The target, a bacterial four helix bundle protein, poses a problem of mixed chemistry. Its site is a nonpolar strip of leucine, isoleucine and alanine bordered by charges of both signs, so a binder has to cover greasy surface without stranding charged groups away from water.

Target sequence: MNDKLVMTNQVQNPKVKRNYDLFDRTSKFGSEIIIFVKGIKENNINKSIINQLIRSATSIGANYMEADCAESKKDFIHKIGISKKEAKETTHWLHMLATAEPDEAEKCRKLWQEAHELTLIFSAIVKRKYN

Starting design, a 76-residue minibinder: DEEEELEADIEEMLELYSGKFPEYLEVKEKYEKGEISDEEALDEAEKIADSSDDEEEKKSAKQLIKLLREELKKFQ

Predicted starting complex, target first:
């Protein structure tokens, strides 16, 4: 039996990493946003929108990772709340980008769907009865 | 009220998914009319998710449904 791991197994085998579902999901979302906006030609109108979108989208996973390392339940809920706010903000910037770049609207809508789902997921986590 | 917020989240989930899977629209309408409970709405949503042939969308929907179901049980 091989006890060695290959990098592609970690990246391409989601069944092995079920205990990372939200970490993987938020990381994948941030990566998808980065790949998406790399394909858009920047101009005077969309530059600020693209920068804000990247910041908010990648912050979702960053704050989720901090929540995973929280030392108290209150700190955990606080960090999840930040991830929720960043996901909600990301829906806004995707709407703005779709307005600025109509040819990209369908891709924005798909990413908007995921950001909205993450918002609902984090909302549910924040509302759990810990106290 | 926390249960009212949960009910709003269930409605929002059903609305969000009805744009991709029209079967969710019927569940949403029943839920809004009070014809089914919170738990019944989540059960029906899970049945719709289980019938999907898109594995990524199935997994995504079931993750949210599971979290909402766990939140519901904390009020019981």
């Amino acid at each position: 039996m091989n006890d060695k791991l290959v990098m592609t197994n970690q990246v391409q085998n989601p069944k092995v990493k079920r205990n990372y579902d939200l970490f993987d999901r938020t990381s994948k979302f941030g990566s998808e946003i980065i790949i998406f906006v790399k394909g858009i030609k920047e101009n005077n109108i969309n530059k600020s929108i693209i920068n804000q979108l990247i910041r908010s989208a990648t912050s979702i996973g960053a704050n989720y990772m901090e929540a995973d390392c929280a030392e108290s339940k209150k700190d955990f809920i606080h960090k999840i709340g930040i991830s929720k706010k960043e996901a909600k903000e990301t829906t806004h910037w995707l709407h703005m980008l779709a307005t600025a770049e109509p040819d990209e609207a369908e891709k924005c809508r798909k990413l908007w769907q995921e950001a909205h789902e993450l918002t609902l997921i984090f909302s549910a986590i924040v509302k759990r009865k810990y106290n | 009220d926390e249960e009212e917020e949960l009910e709003a989240d269930i409605e929002e989930m059903l609305e969000l998914y009805s744009g991709k899977f029209p079967e969710y629209l019927e569940v949403k309408e029943k839920y809004e009319k009070g014809e089914i409970s919170d738990e019944e709405a989540l059960d029906e949503a899970e049945k719709i998710a289980d019938s999907s042939d898109d594995e990524e969308e199935k997994k995504s929907a079931k993750q949210l449904i599971k979290l909402l179901r766990e939140e519901l049980k904390k009020f019981q």

All structures and outcomes here are computed, not measured, with each effect judged by comparing how predicted interfaces rate.

The binder starts with helices 1 and 4 against the site. Its L16 lies across target W112, Q113, H116 and E117, while its L64 and L67 cover target L120, I121 and I125. Binder Y17 and S60 hydrogen-bond to target E117, and salt bridges line the edges. Every mutation is in the binder and is made on the best design so far.

## Mutant 1

Q: What does F75L, at the end of helix 4, do?

A: Predicted binding is about the same, and the mutation is not kept. Neither side chain has a steady partner on the target. Binder L67 gains contact with target A124, while binder K74 leaves target R128 and K129.

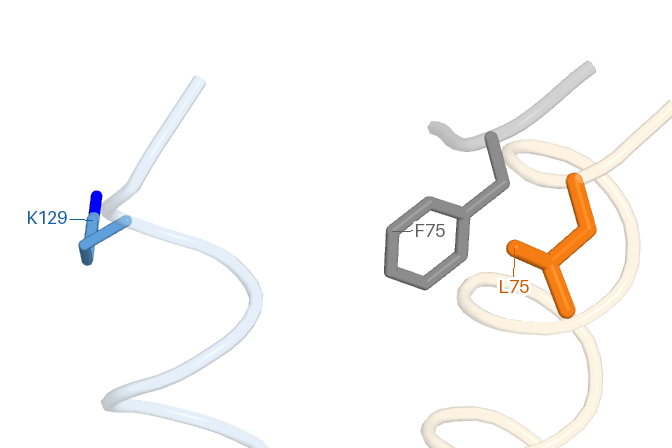
F75L near target K129, with the old side chain gray, the new one orange and target residues blue. Each close-up shows one of several predicted models, with close polar atoms joined by dashes; the description keeps to bonds found in a majority of the models.

## Mutant 2

Q: How does Y17H+E56Y+L67Y fare?

A: It is predicted to bind worse and is set aside. The original residues supply a hydrogen bond to target E117, a salt bridge to target K28 and nonpolar contact with target I121 and I125. The mutant cannot be placed reliably, and any of its mutations could be responsible.

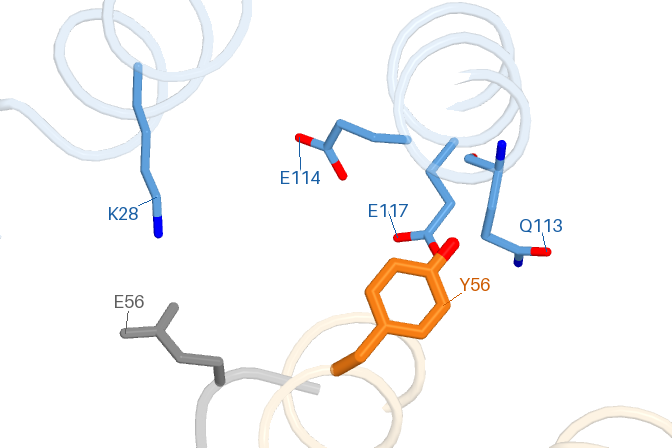
E56Y, laid onto the earlier design's pose, with target K28, Q113, E114 and E117.

## Mutant 3

Q: What follows from K59R in helix 4?

A: The prediction hardly moves, so lysine stays. Arginine forms the same salt bridge with target D21, which suggests that either positive side chain serves here.

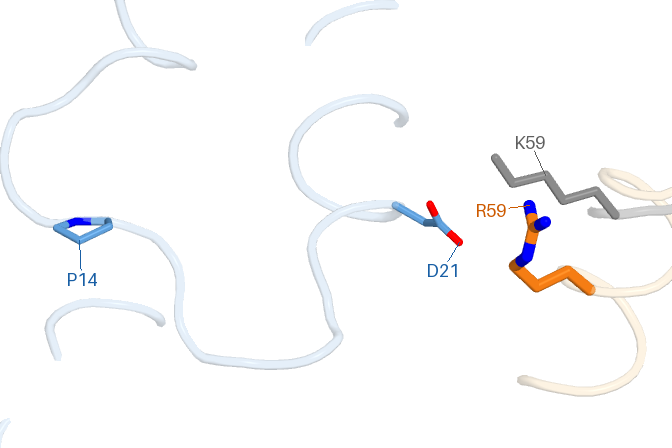
K59R with target P14 and D21.

## Mutant 4

Q: What is the effect of E5L, early in helix 1?

A: Binding is predicted to be worse, and E5 is retained. The glutamate rests against target K127, whereas the leucine mutant has no dependable pose. A negative side chain probably suits that lysine better than a nonpolar one.

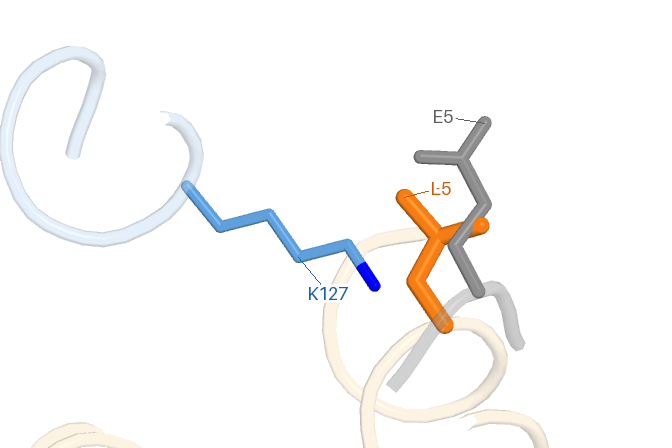
E5L with target K127.

## Mutant 5

Q: How does E5Y+E12Q+K59R compare with the starting design?

A: This mutant is predicted to bind worse and is dropped. Its placement is uncertain. It removes the negative charges beside target K127 and H116, the latter a hydrogen-bond partner of binder E12. Since K59R alone is neutral, suspicion falls on the helix 1 mutations, though their shares are unknown.

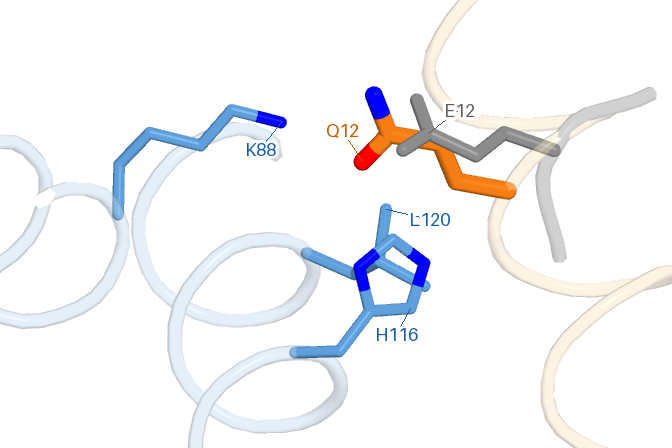
E12Q with target K88, H116 and L120.

## Mutant 6

Q: What happens with E57F in helix 4?

A: It is predicted to bind better and becomes the best design so far. The contacts do not explain why: neither residue steadily touches the target, and the binder loses both E12's hydrogen bond to target H116 and K74's contact with target K129. An effect within the binder's own fold is possible.

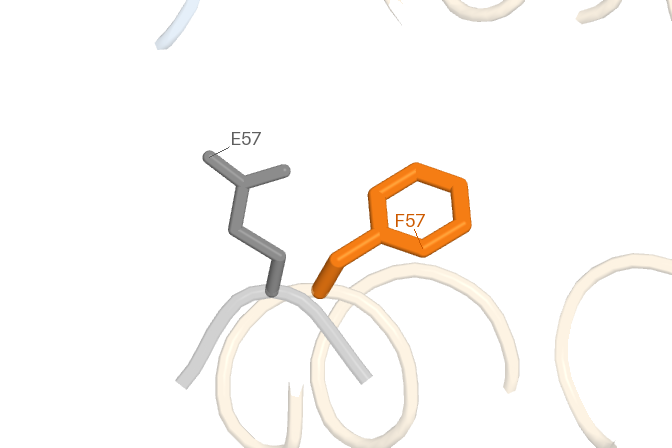
E57F, with no target residue close enough to draw.

## Mutant 7

Q: With E57F in place, what does L16G in helix 1 do?

A: Predicted binding is far worse, so leucine stays. It spans target W112, Q113, H116 and E117, and without it no convincing complex emerges. Glycine has no side chain to cover that surface and also tends to loosen helices, so both effects may contribute.

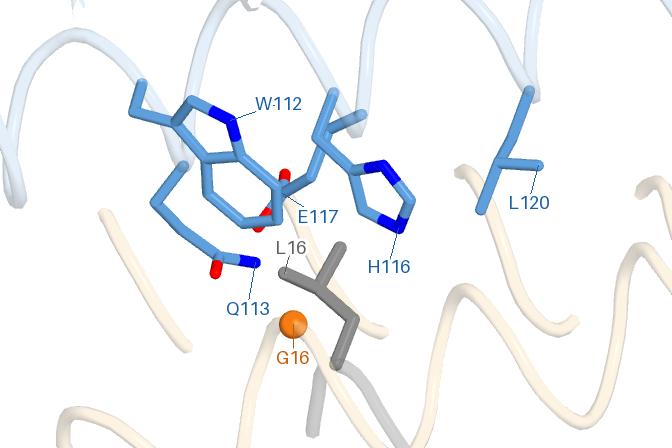
L16G with target W112, Q113, H116, E117 and L120.

## Mutant 8

Q: What comes of E12V+Y17E+L64W?

A: The combination is predicted to bind far worse and is discarded. With no reliable pose, only the old contacts offer clues. Y17E puts a negative charge where tyrosine hydrogen-bonds to the negative target E117. Tryptophan may crowd target L120 and I121, and valine shortens another side chain that reaches target L120.

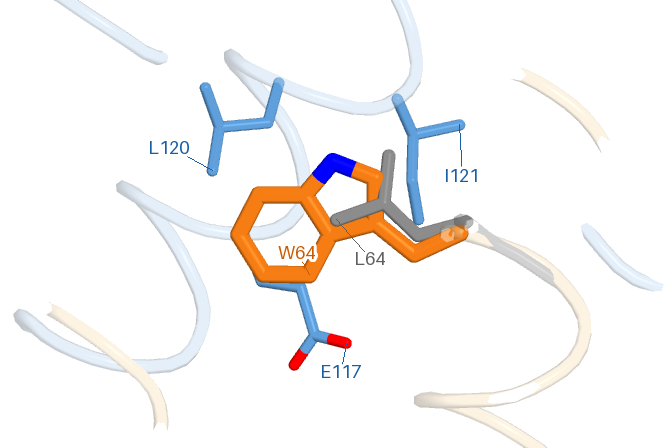
L64W, laid onto the earlier design's pose, with target E117, L120 and I121.

## Mutant 9

Q: How does K59Y+L64M+L67F, all in helix 4, turn out?

A: Far worse binding is predicted, and none of these is kept. Tyrosine cannot form lysine's salt bridge to target D21, and the other mutations reshape the leucines over the target's nonpolar strip. Shape may matter as well as greasiness, but the pose is uncertain and no mutation is isolated.

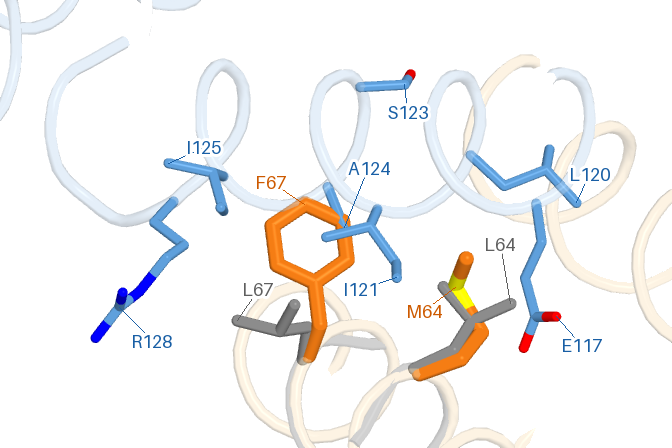
L67F and L64M, laid onto the earlier design's pose, with target E117, L120, I121, S123, A124, I125 and R128.

## Mutant 10

Q: What does Q63F, midway along helix 4, change?

A: The mutant is predicted to bind far better, and Q63F joins E57F in the best design so far. Glutamine touches target L22 and hydrogen-bonds to target R25. Phenylalanine gives up that bond and lies against both L22 and I121 of the target. Covering these nonpolar side chains is probably worth more than a hydrogen bond that water can replace. Elsewhere, binder E12 regains its bond to target H116, and binder K59 loses its salt bridge to target D21.

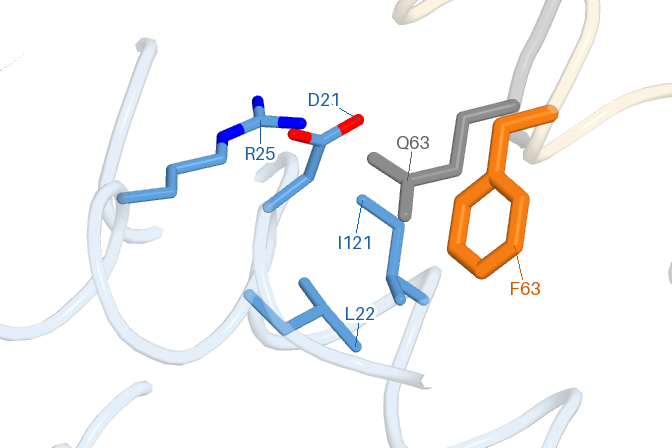
Q63F with target D21, L22, R25 and I121.

## Mutant 11

Q: What is the result of Y17H+L67V+L68V?

A: It is predicted to bind far worse and is not carried forward. Binder L67 reaches target A124, I125 and R128, and binder L68 grazes that same alanine. Valines are shorter and less suited to helices, while histidine may miss tyrosine's bond to target E117. These remain guesses, since the mutant has no trustworthy pose.

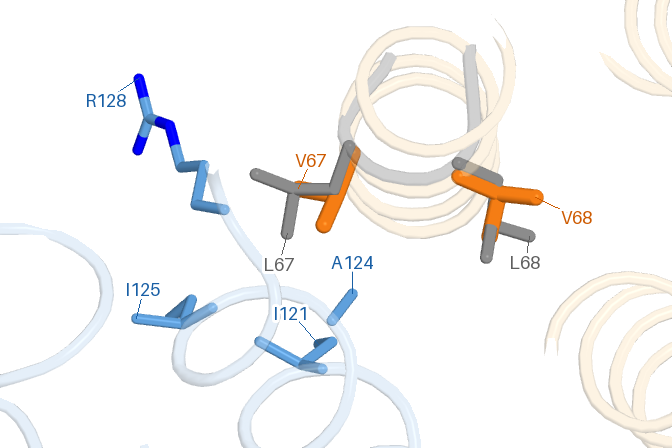
L67V and L68V, laid onto the earlier design's pose, with target I121, A124, I125 and R128.

## Mutant 12

Q: Where does Y31G+F63L+F75L lead?

A: Binding is predicted to be better, so all three enter the best design so far. Binder L63 keeps contact with target I121 but lets go of target L22, and the salt bridge from binder K59 to target D21 returns. The smaller leucine may leave room for that pair. Positions 31, in helix 2, and 75 have no steady target contact before or after, but could act indirectly, so the gain belongs to the set.

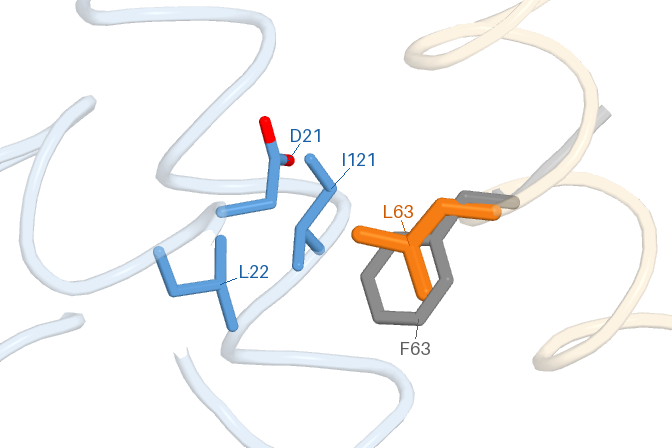
F63L with target D21, L22 and I121.

## Mutant 13

Q: What does L68V do on its own?

A: It is predicted to bind worse, and leucine remains. The light touch on target A124 disappears, as does the salt bridge from binder E5 to target K127, although binder E56 gains one with target K28. Leucine may help seat helix 4 despite its small direct contact.

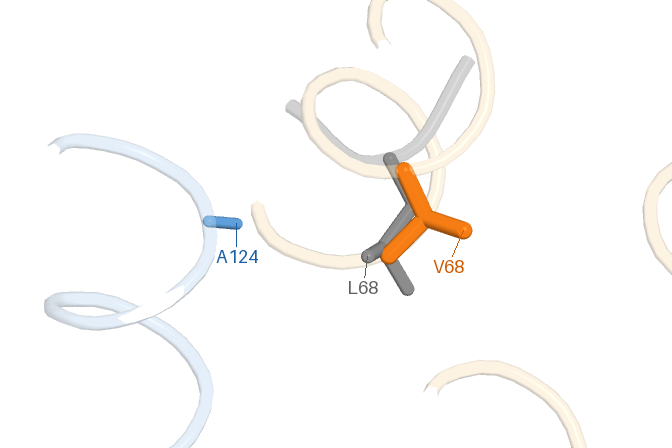
L68V with target A124.

## Mutant 14

Q: How does the design respond to E5A+L16F+E70D?

A: The prediction is for far worse binding, and the set is dropped. Alanine loses the salt bridge to target K127, which also loses contact with binder E71 while gaining some with binder D9. Aspartate preserves the bridge to target R128. Phenylalanine keeps leucine's partners and adds target W112 and L120. The cause is not isolated, but touching more residues clearly does not guarantee a better prediction.

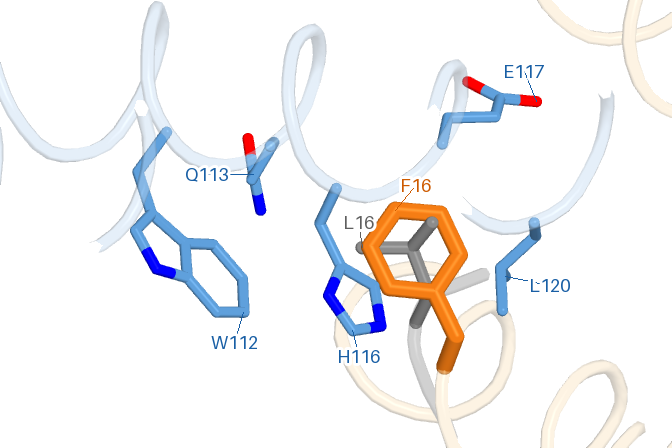
L16F with target W112, Q113, H116, E117 and L120.

## Mutant 15

Q: What about E12R, a charge reversal in helix 1?

A: Worse binding is predicted, so glutamate stays. Both side chains lean on target L120, and the only contact lost is the distant salt bridge from binder K59 to target D21. The local contacts do not explain the result.

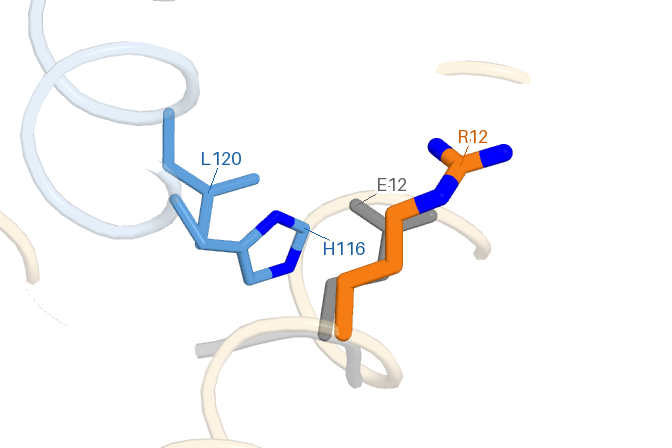
E12R with target H116 and L120.

## Mutant 16

Q: What does E2D do at the start of helix 1?

A: Predicted binding is essentially unchanged, and the mutation is not adopted. Neither acid holds a contact with the target. Elsewhere, binder E56 gains a salt bridge to target K28 as binder K59 loses its bridge to target D21.

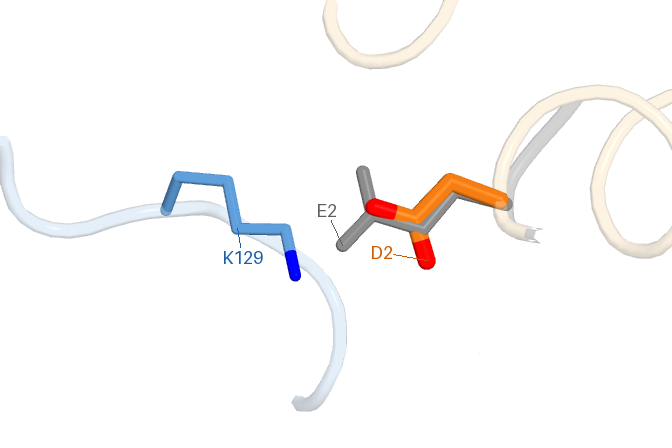
E2D with target K129.

## Mutant 17

Q: How does A61L in helix 4 fare?

A: This mutant is predicted to bind far worse, and alanine is kept. Alanine only brushes target E117, yet with leucine the binder cannot be placed with confidence. The larger side chain may crowd the binder's own helices and distort the face they present.

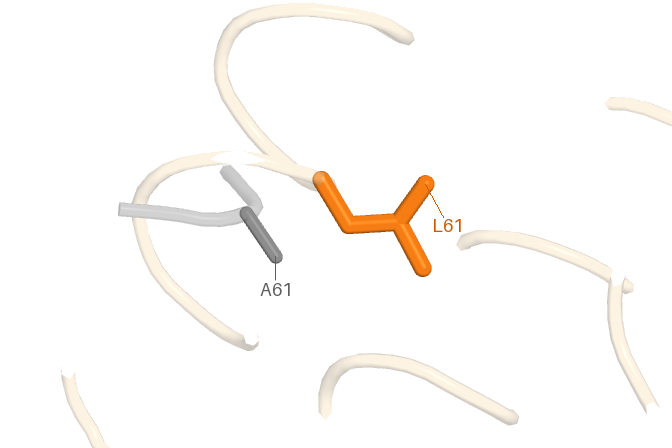
A61L, laid onto the earlier design's pose, with no target residue close enough to draw.

## Mutant 18

Q: What is the effect of L16S+Y17T+L67Q?

A: Binding is predicted to be far worse, and the mutations are discarded. Small polar residues replace those covering target Q113, H116 and E117, and glutamine replaces the leucine on target A124 and I125. Lost nonpolar coverage is a plausible cause, though there is no reliable pose to confirm it.

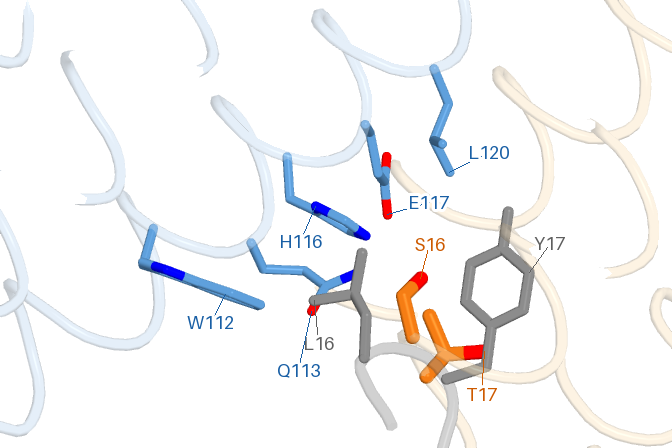
L16S and Y17T with target W112, Q113, H116, E117 and L120.

## The final design

The best design overall is mutant 12, which differs from the start by Y31G+E57F+Q63L+F75L. It is predicted to bind far better than the starting design, and its interface is modelled with confidence.

Final sequence: DEEEELEADIEEMLELYSGKFPEYLEVKEKGEKGEISDEEALDEAEKIADSSDDEEFKKSAKLLIKLLREELKKLQ

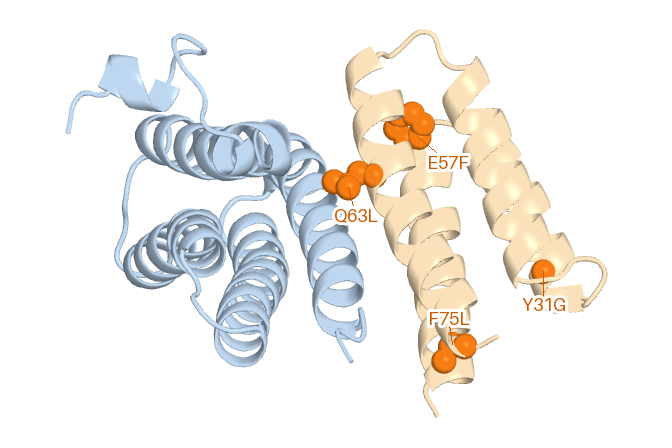
The final complex, with the target pale blue, the binder pale orange and side chains that differ from the start as orange spheres.

## What this target wants

The predictions favor a nonpolar center, with binder leucines 63, 64 and 67 covering target L120, I121, A124 and I125. The clearest single gain comes from replacing glutamine with phenylalanine at 63, and leucine also serves there in combination with Y31G and F75L. On helix 1, they favor L16 across target Q113, H116 and E117. Binder Y17 and S60 hydrogen-bond to target E117, with S60 also reaching target R25. Every mutant altering binder 17, 64 or 67 is predicted to bind worse, though always alongside other mutations.

Around the rim, the favored design pairs opposite charges: binder E5 and D9 with target K127, binder E70 with target R128, and a positive residue at binder 59 with target D21. It also keeps glutamate at 12 and carries phenylalanine at 57, whose benefit is unexplained.

The predictions argue against glycine at binder 16, leucine at 5 and arginine at 12. They also disfavor enlarging A61 to leucine or trimming L68 to valine, so even binder residues that scarcely meet the target appear to need a suitable size and shape.